# Side-chain replacements in a minibinder against a plant cystatin-domain protein

The target was a cystatin domain-containing protein from the Solanaceae. Its site spanned loops, helices and strands, mixing aromatic and aliphatic side chains with charged ones.

Target sequence: MAGNSCTEKGSPPEKKLKVEDKDNLTEEKGKEYYDPDDWMTWPNKDVFIKYYQQLRESDGFEFDEYPGSCMFAPIYPMIGFERFPEFVDEIKSYASMAIKKYFGNDGKERDIKEIVRINAGGCRDFTYYITFKIDNDGNEETFQAKVEDTIENTIEIPICRHKV

Starting 82-residue minibinder: MKEFIEEVKKEILKKLKDKELKKEIIELIKSGEGEEAIELLFSKLNKFEFDPEKIGKKTAKQKKHLITRALFELLFEILKKQ

A model of the two together, with the target as the first chain:
């Protein structure tokens, strides 16, 4: 059973607001509405709300807009990853491991045709949310794999599934 | 660990106030030489203001990943606006 998804660890719990609106009526440098420790005070708070909802719905694989700030949005899109060829090779190796686990020991090789999207995150381990395409007996299929590169130098693959 | 990533991002931002360095980093990334951009930034950070050993030995394997992660989070914001 590969469908046992981990809870999204990248959604920080909302804390009680830092107290008294620090931007409230002050003429000091604090006239900005922004409290760096409380994303609910930020102009883009609705982007955060949508981001958390989409992360929950997709198990971390998909969201429309990254709101910024890795403290409160710890799963981020790796835009431009294709310009880092050694990293792409590393991600392809993870995708290959995931496909091998998914199909089991059936004697077929399924090449990784394309890395479509990478989101990354995690608190202790480095977690990758990889969307990729394979060639399965001449057919292109799109998969999603959640891959954890643990601090113990192990690779764990809690999710590998067809993209729906 | 997130605290460390934010410190790396702050140091990268300080270095990127040098407009010539920023231009070089962006051009390296645009030309597909992203690892070279990481190494260039790492050379500017590692010597003076950043000590990965503060994370402890069990994260030494991971310090490149942490720096790369911080760089990608920062570059997402920079490249999105380019």
């Amino acid at each position: 059973m590969a469908g046992n998804s981990c809870t999204e660890k990248g959604s920080p719990p909302e804390k009680k607001l830092k107290v008294e609106d620090k931007d409230n009526l002050t003429e000091e440098k604090g006239k900005e509405y922004y409290d760096p420790d409380d994303w609910m005070t930020w102009p883009n708070k609705d982007v955060f709300i949508k981001y958390y909802q989409q992360l929950r719905e997709s198990d971390g694989f998909e969201f429309d807009e990254y709101p910024g700030s890795c403290m409160f949005a710890p799963i981020y899109p790796m835009i431009g990853f294709e310009r880092f060829p050694e990293f792409v090779d590393e991600i392809k190796s993870y995708a290959s491991m995931a496909i091998k686990k998914y199909f089991g020991n059936d004697g077929k090789e399924r090449d990784i045709k394309e890395i479509v999207r990478i989101n990354a995150g995690g608190c202790r381990d480095f977690t990758y949310y990889i969307t990729f395409k394979i060639d399965n007996d001449g057919n292109e299929e799109t998969f999603q794999a959640k891959v954890e590169d643990t601090i113990e130098n192990t690779i764990e693959i809690p999710i590998c599934r067809h993209k729906v | 660990m997130k605290e460390f990533i934010e410190e790396v991002k702050k140091e990268i931002l300080k270095k990127l106030k040098d407009k010539e360095l920023k231009k070089e980093i962006i051009e390296l990334i645009k030309s597909g030489e992203g690892e070279e951009a990481i190494e260039l930034l790492f050379s500017k950070l590692n010597k003076f203001e950043f000590d990965p050993e503060k994370i402890g030995k069990k994260t030494a394997k991971q310090k490149k990943h942490l720096i790369t992660r911080a760089l990608f989070e920062l570059l997402f914001e920079i490249l999105k606006k380019q």

All structures and outcomes here were predicted, with no measured affinities behind them. Each set of replacements was made in the incumbent, the best binder so far, and judged against it.

## Arg61 and Lys73

The variant with arginine in place of Lys61 and lysine in place of Glu73 was predicted to bind more strongly, and became the incumbent. Arg61 kept the salt bridge to target Asp149, added one to Glu90 and hydrogen-bonded to Tyr94, plausibly because its broad guanidinium group can serve several partners. Lys73 still rested against target Tyr76. The pose shifted, and neither replacement could be credited alone.

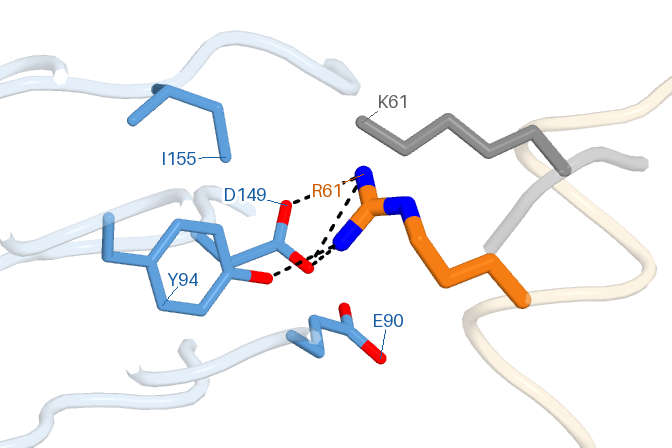
Arginine (orange) in place of Lys61 (gray, old binder superimposed on the new pose), with target Glu90, Tyr94 and Asp149 (blue). Only one of the repeated predictions is pictured each time, with dashes for its possible hydrogen bonds; the text goes by what most predictions agree on, which may be fewer bonds.

## Asp2, Lys33, Asp35 and Asp75

With aspartate in place of Lys2, Glu35 and Leu75, and lysine in place of Glu33, the modelled interaction was greatly reinforced, and all four were carried forward. Asp35 preserved hydrogen bonds to the backbone of target Glu86 and Phe87 and added packing against Pro85; a short carboxylate suits the start of a helix. The other three made little or no contact, so the contacts explained the gain only partly.

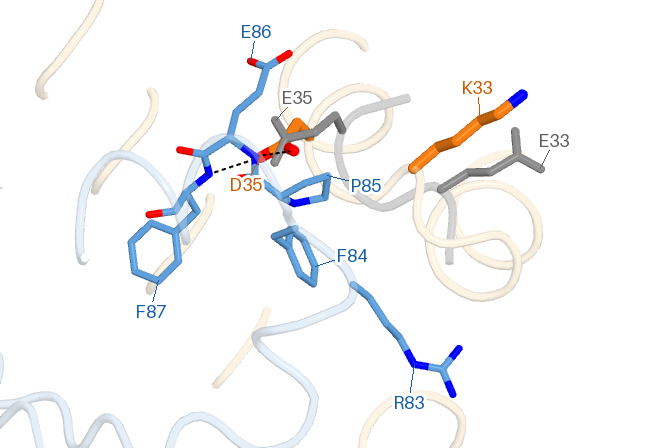
Aspartate in place of Glu35 and lysine in place of Glu33, with target Arg83 through Phe87.

## Arg9, Glu33, Tyr69 and Phe79

Given arginine in place of Lys9, glutamate of Lys33, tyrosine of Arg69 and phenylalanine of Leu79, the binder was expected to bind worse. Arg69 had hydrogen-bonded to target Tyr76 and the Gly121 backbone, whereas tyrosine only packed there. Glu33 also returned negative charge to the binder, another possible cost.

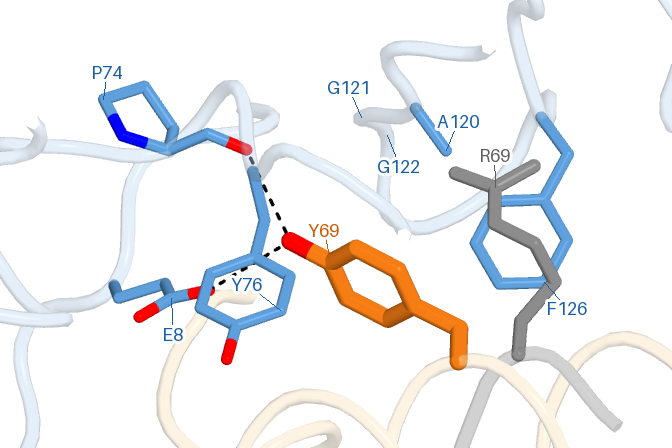
Tyrosine in place of Arg69, with target Tyr76, Ala120, Gly121 and Phe126.

## His9, Leu35, Ile69 and Gln72

The design with histidine in place of Lys9, leucine of Asp35, isoleucine of Arg69 and glutamine of Phe72 showed far weaker predicted binding. No reliable pose emerged. Phe72 had nestled among target Met78, Ile79, Phe81 and Phe84, a nonpolar patch probably ill suited to glutamine, while the side chains at 35 and 69 could no longer form hydrogen bonds.

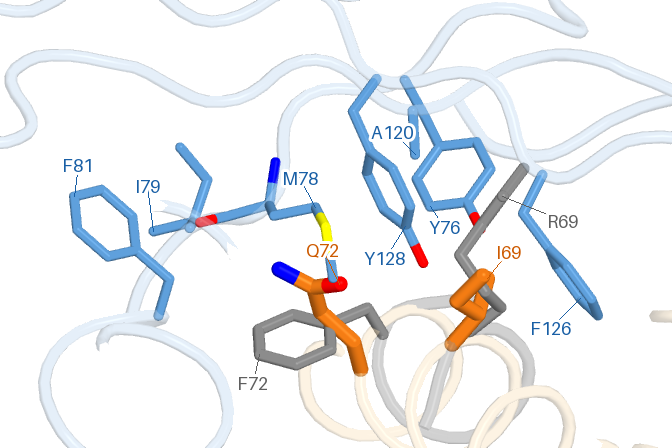
Glutamine in place of Phe72 and isoleucine in place of Arg69, superimposed on the earlier pose, with target Tyr76, Met78 and Phe81.

## Lys32, Tyr34, His69 and Phe79

Lysine in place of Gly32, tyrosine of Gly34, histidine of Arg69 and phenylalanine of Leu79 severely undermined the modelled interaction. Gly34's backbone hydrogen bond to target Arg83 gave way to packing, and binder Asp35 lost its hold on target Phe84 and Phe87. Bulk at the former glycines may have displaced the binder, although His69 still engaged target Tyr76.

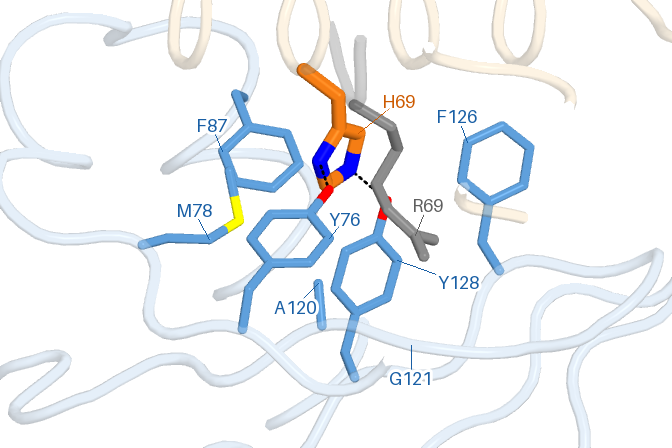
Histidine in place of Arg69, with target Tyr76, Met78, Phe126 and Tyr128.

## Val29, Lys61, Ala69 and Arg81

With valine in place of Ile29, lysine of Arg61, alanine of Arg69 and arginine of Lys81, the binder was expected to bind about equally well, and the incumbent stayed. Valine maintained the packing on target Arg83 and Phe84, but alanine surrendered nearly all of Arg69's contacts. New hydrogen bonds to target Ser69 and Ile151 in a shifted pose perhaps compensated.

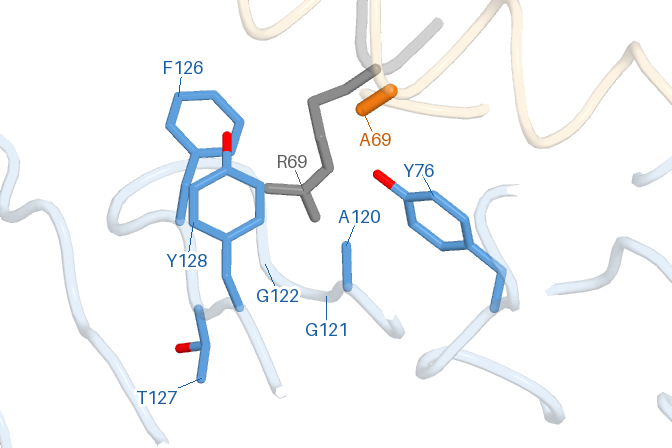
Alanine in place of Arg69, with target Tyr76, Gly121 and Tyr128.

## Arg32 and Lys61

The variant with arginine in place of Gly32 and lysine in place of Arg61 was predicted to bind on par with the incumbent, and was not adopted. Lys61 bridged to target Glu90 but no longer to Asp149. Arg32 reached the backbone of target Glu82, possibly offsetting that loss.

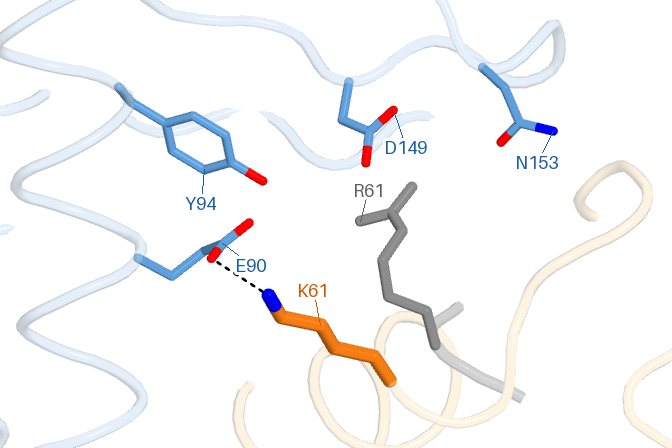
Lysine in place of Arg61, with target Glu90, Asp149 and Asn153.

## Asp3, Val29, Glu69 and Phe73

With aspartate in place of Glu3, valine of Ile29, glutamate of Arg69 and phenylalanine of Lys73, the computed interaction was badly undermined. Positions 69 and 73 both let go of target Tyr76, and binder Phe72 lost target Ile79 as the pose moved, suggesting that this stretch of helix had loosened.

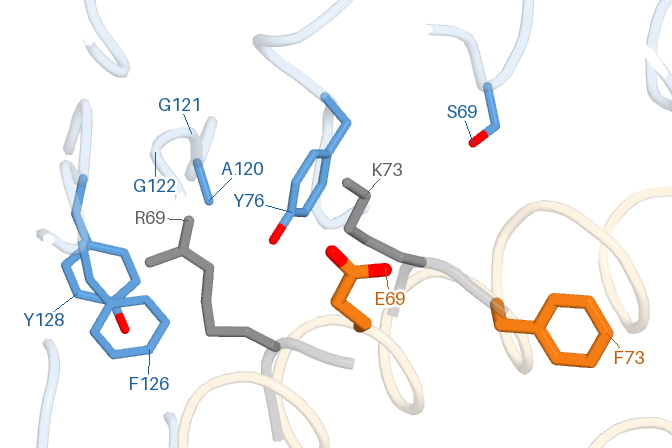
Glutamate in place of Arg69 and phenylalanine in place of Lys73, with target Tyr76, Gly121 and Phe126.

## Arg1 and Leu29

Given arginine in place of Met1 and leucine in place of Ile29, the binder was predicted to bind worse. Arginine abandoned methionine's packing on target Cys123, and leucine touched target Phe84 but no longer Arg83. Either loss could have mattered.

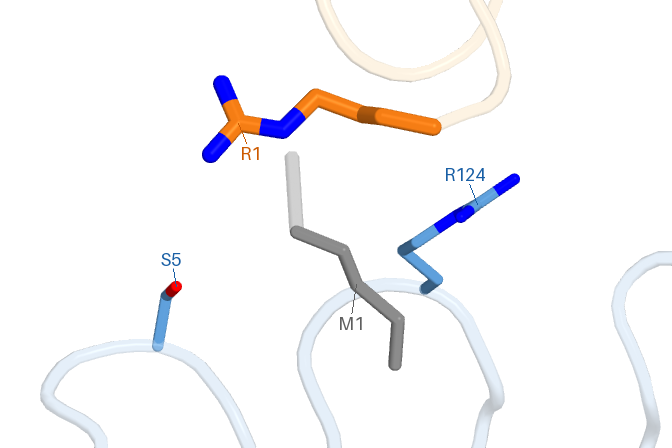
Arginine in place of Met1, the old binder superimposed on the new pose, with target Ser5 and Arg124.

## Arg3, Arg4, Glu62 and Lys72

The design with arginine in place of Glu3 and Phe4, glutamate of Gln62 and lysine of Phe72 showed far weaker predicted binding. It could not be placed on the target with confidence. A charge in Phe72's nonpolar patch was a likely cause, echoing the glutamine design, though neither isolated this position.

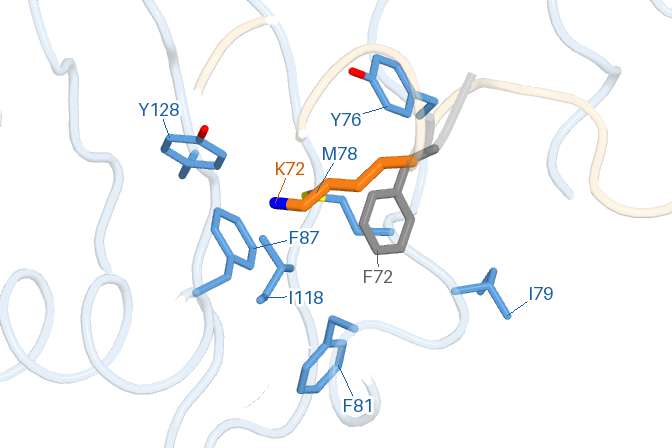
Lysine in place of Phe72, superimposed on the earlier pose, with target Met78, Ile79 and Phe81.

## Ile16, Asp36, Glu69 and Glu73

Isoleucine in place of Leu16, aspartate of Glu36 and glutamate of both Arg69 and Lys73 undermined the modelled interaction. Both glutamates packed against target Tyr76, but Arg69's hydrogen bonds were gone; a carboxylate cannot donate to backbone carbonyls. Positions 16 and 36 had no lasting target contact.

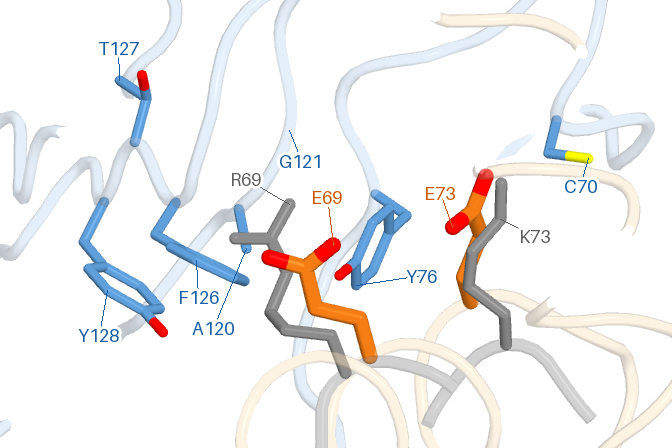
Glutamate in place of Arg69 and Lys73, with target Tyr76, Gly121 and Phe126.

## Ala9 and Ile59

With alanine in place of Lys9 and isoleucine in place of Thr59, the binder was expected to bind far worse. Both original residues had only grazed the target, so their contacts did not explain the drop. Elsewhere, binder Arg61 lost its salt bridge to target Asp149, hinting at an indirect effect.

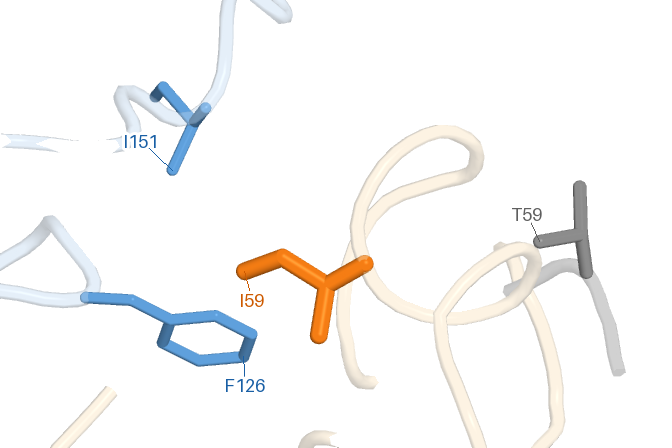
Isoleucine in place of Thr59, the old binder superimposed on the new pose, with target Phe126 and Ile151.

## Lys62 and Met81

The variant with lysine in place of Gln62 and methionine in place of Lys81 was predicted to bind much more weakly. Lys62 retained packing on target Phe126 and gained a salt bridge to Asp149, while Met81 added a backbone hydrogen bond with target Arg83. These apparently favorable contacts left the result unexplained.

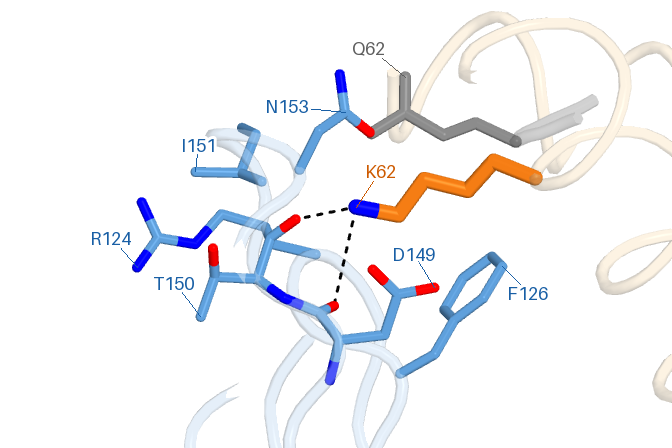
Lysine in place of Gln62, with target Phe126, Asp149 and Thr150.

## Tyr65 and Leu68

Owing to tyrosine in place of His65 and leucine in place of Thr68, the computed interaction was greatly weakened. Histidine's hydrogen bonds to target Glu90 and Tyr128 disappeared. Leu68 extended the packing from target Phe87 to Met78 and Phe84, but this apparently could not repay the lost polar contacts.

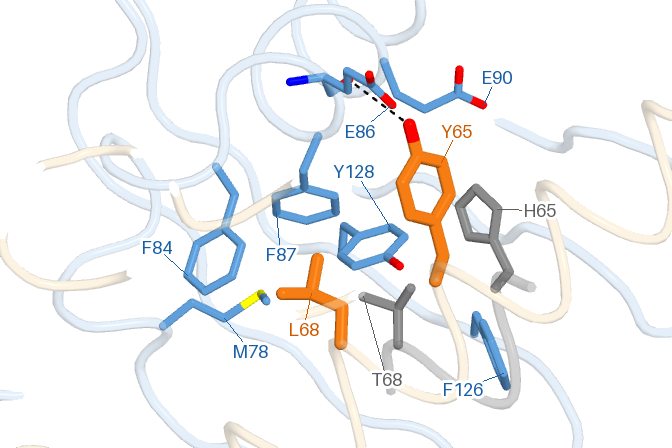
Tyrosine in place of His65 and leucine in place of Thr68, with target Phe87, Glu90 and Tyr128.

## Asn4 and Ala66

Given asparagine in place of Phe4 and alanine in place of Leu66, the binder was predicted to bind worse. Ala66 still met target Phe126, but the pose shifted and binder Asp35 lost several contacts. Removing two large nonpolar side chains may have disturbed the binder's own packing.

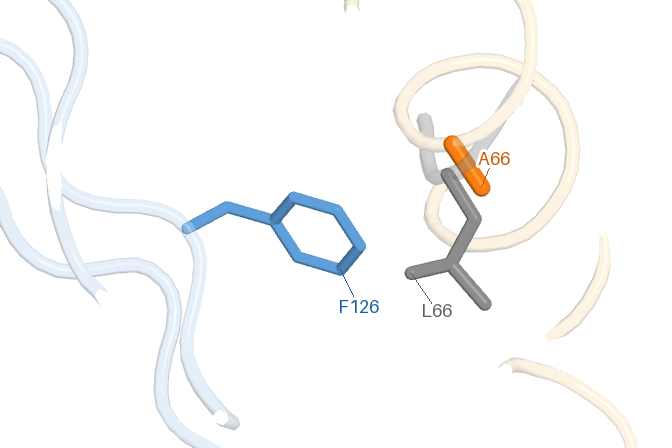
Alanine in place of Leu66, with target Phe126.

## Tyr4 and Glu29

The design with tyrosine in place of Phe4 and glutamate in place of Ile29 showed far weaker modelled binding. Tyr4 made no stable contact. Glu29 formed a salt bridge with target Arg83 but set a charge against Phe84, which probably preferred isoleucine's hydrocarbon.

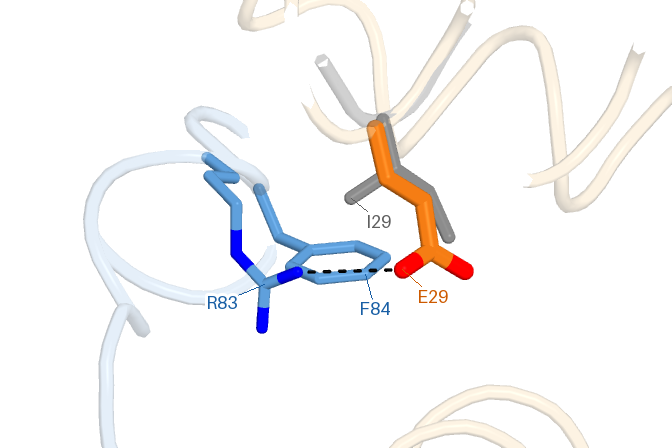
Glutamate in place of Ile29, with target Arg83 and Phe84.

## Ile1, Ser59, Ile62 and Met69

With isoleucine in place of Met1 and Gln62, serine of Thr59 and methionine of Arg69, the predicted interaction was severely undermined. Both isoleucines settled on target Ile151, and Met69 merely brushed the target. In the altered pose, binder Arg61 and His65 both lost target Glu90, a plausible cost.

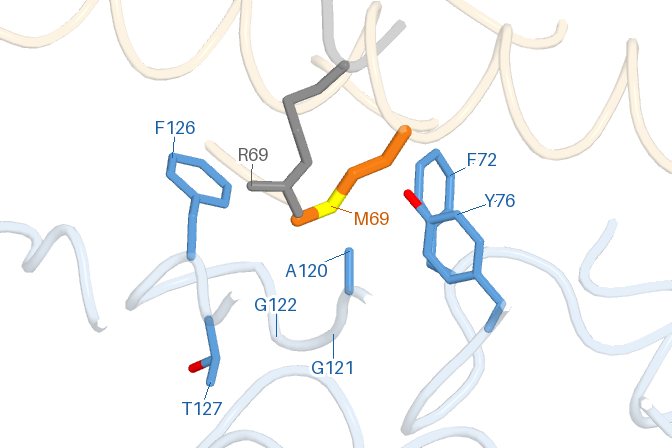
Methionine in place of Arg69, with target Tyr76, Gly121 and Phe126.

## Arg9 and Lys65

With arginine in place of Lys9 and lysine in place of His65, the binder was expected to bind better, and both replacements were kept. Lys65 preserved the hydrogen bond to target Tyr128 and formed salt bridges with Glu90 and Asp149, while binder Arg61 relinquished Glu90. Since Arg9 had no lasting contact, a flexible cation between two carboxylates was the likelier explanation.

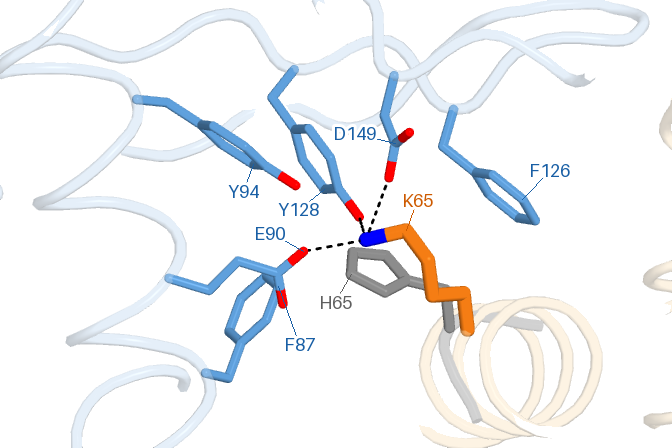
Lysine in place of His65, with target Glu90, Tyr128 and Asp149.

## The resulting binder and the target's preferences

This last design was the best overall, with far stronger predicted binding than the start. It carried Asp2, Arg9, Lys33, Asp35, Arg61, Lys65, Lys73 and Asp75.

Final sequence: MDEFIEEVRKEILKKLKDKELKKEIIELIKSGKGDEAIELLFSKLNKFEFDPEKIGKKTARQKKKLITRALFKLDFEILKKQ

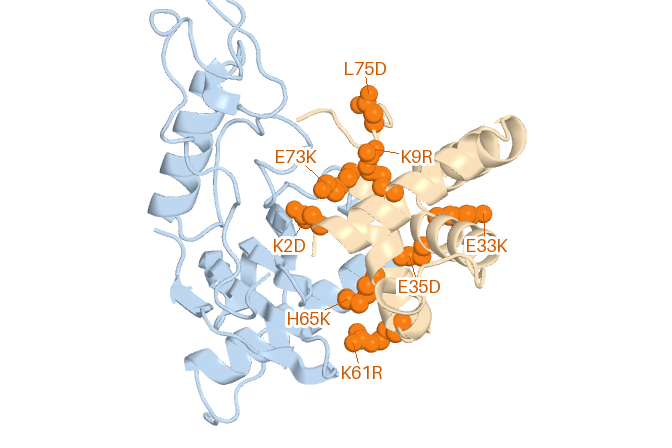
The final complex, with the target pale blue, the binder pale orange and side chains differing from the start as orange spheres.

The predictions favored a nonpolar center flanked by polar anchors. Binder Phe72 covered the target patch from Met78 to Phe84, supported by a branched hydrocarbon side chain at 29. Aspartate at binder position 35 held the backbone of target Glu86 and Phe87, while arginine at 61 and lysine at 65 met target Glu90 and Asp149. Binder Arg69 and Lys73 lay against target Tyr76, although one design tolerated alanine at 69.

The predictions disfavored designs with polar residues at binder position 72, glutamate at 29 or 69, tyrosine at 34 or 65, or replacements of Thr59 or Gln62. Because replacements always came in groups, these preferences remained inferences, and an added salt bridge alone was no assurance of stronger predicted binding.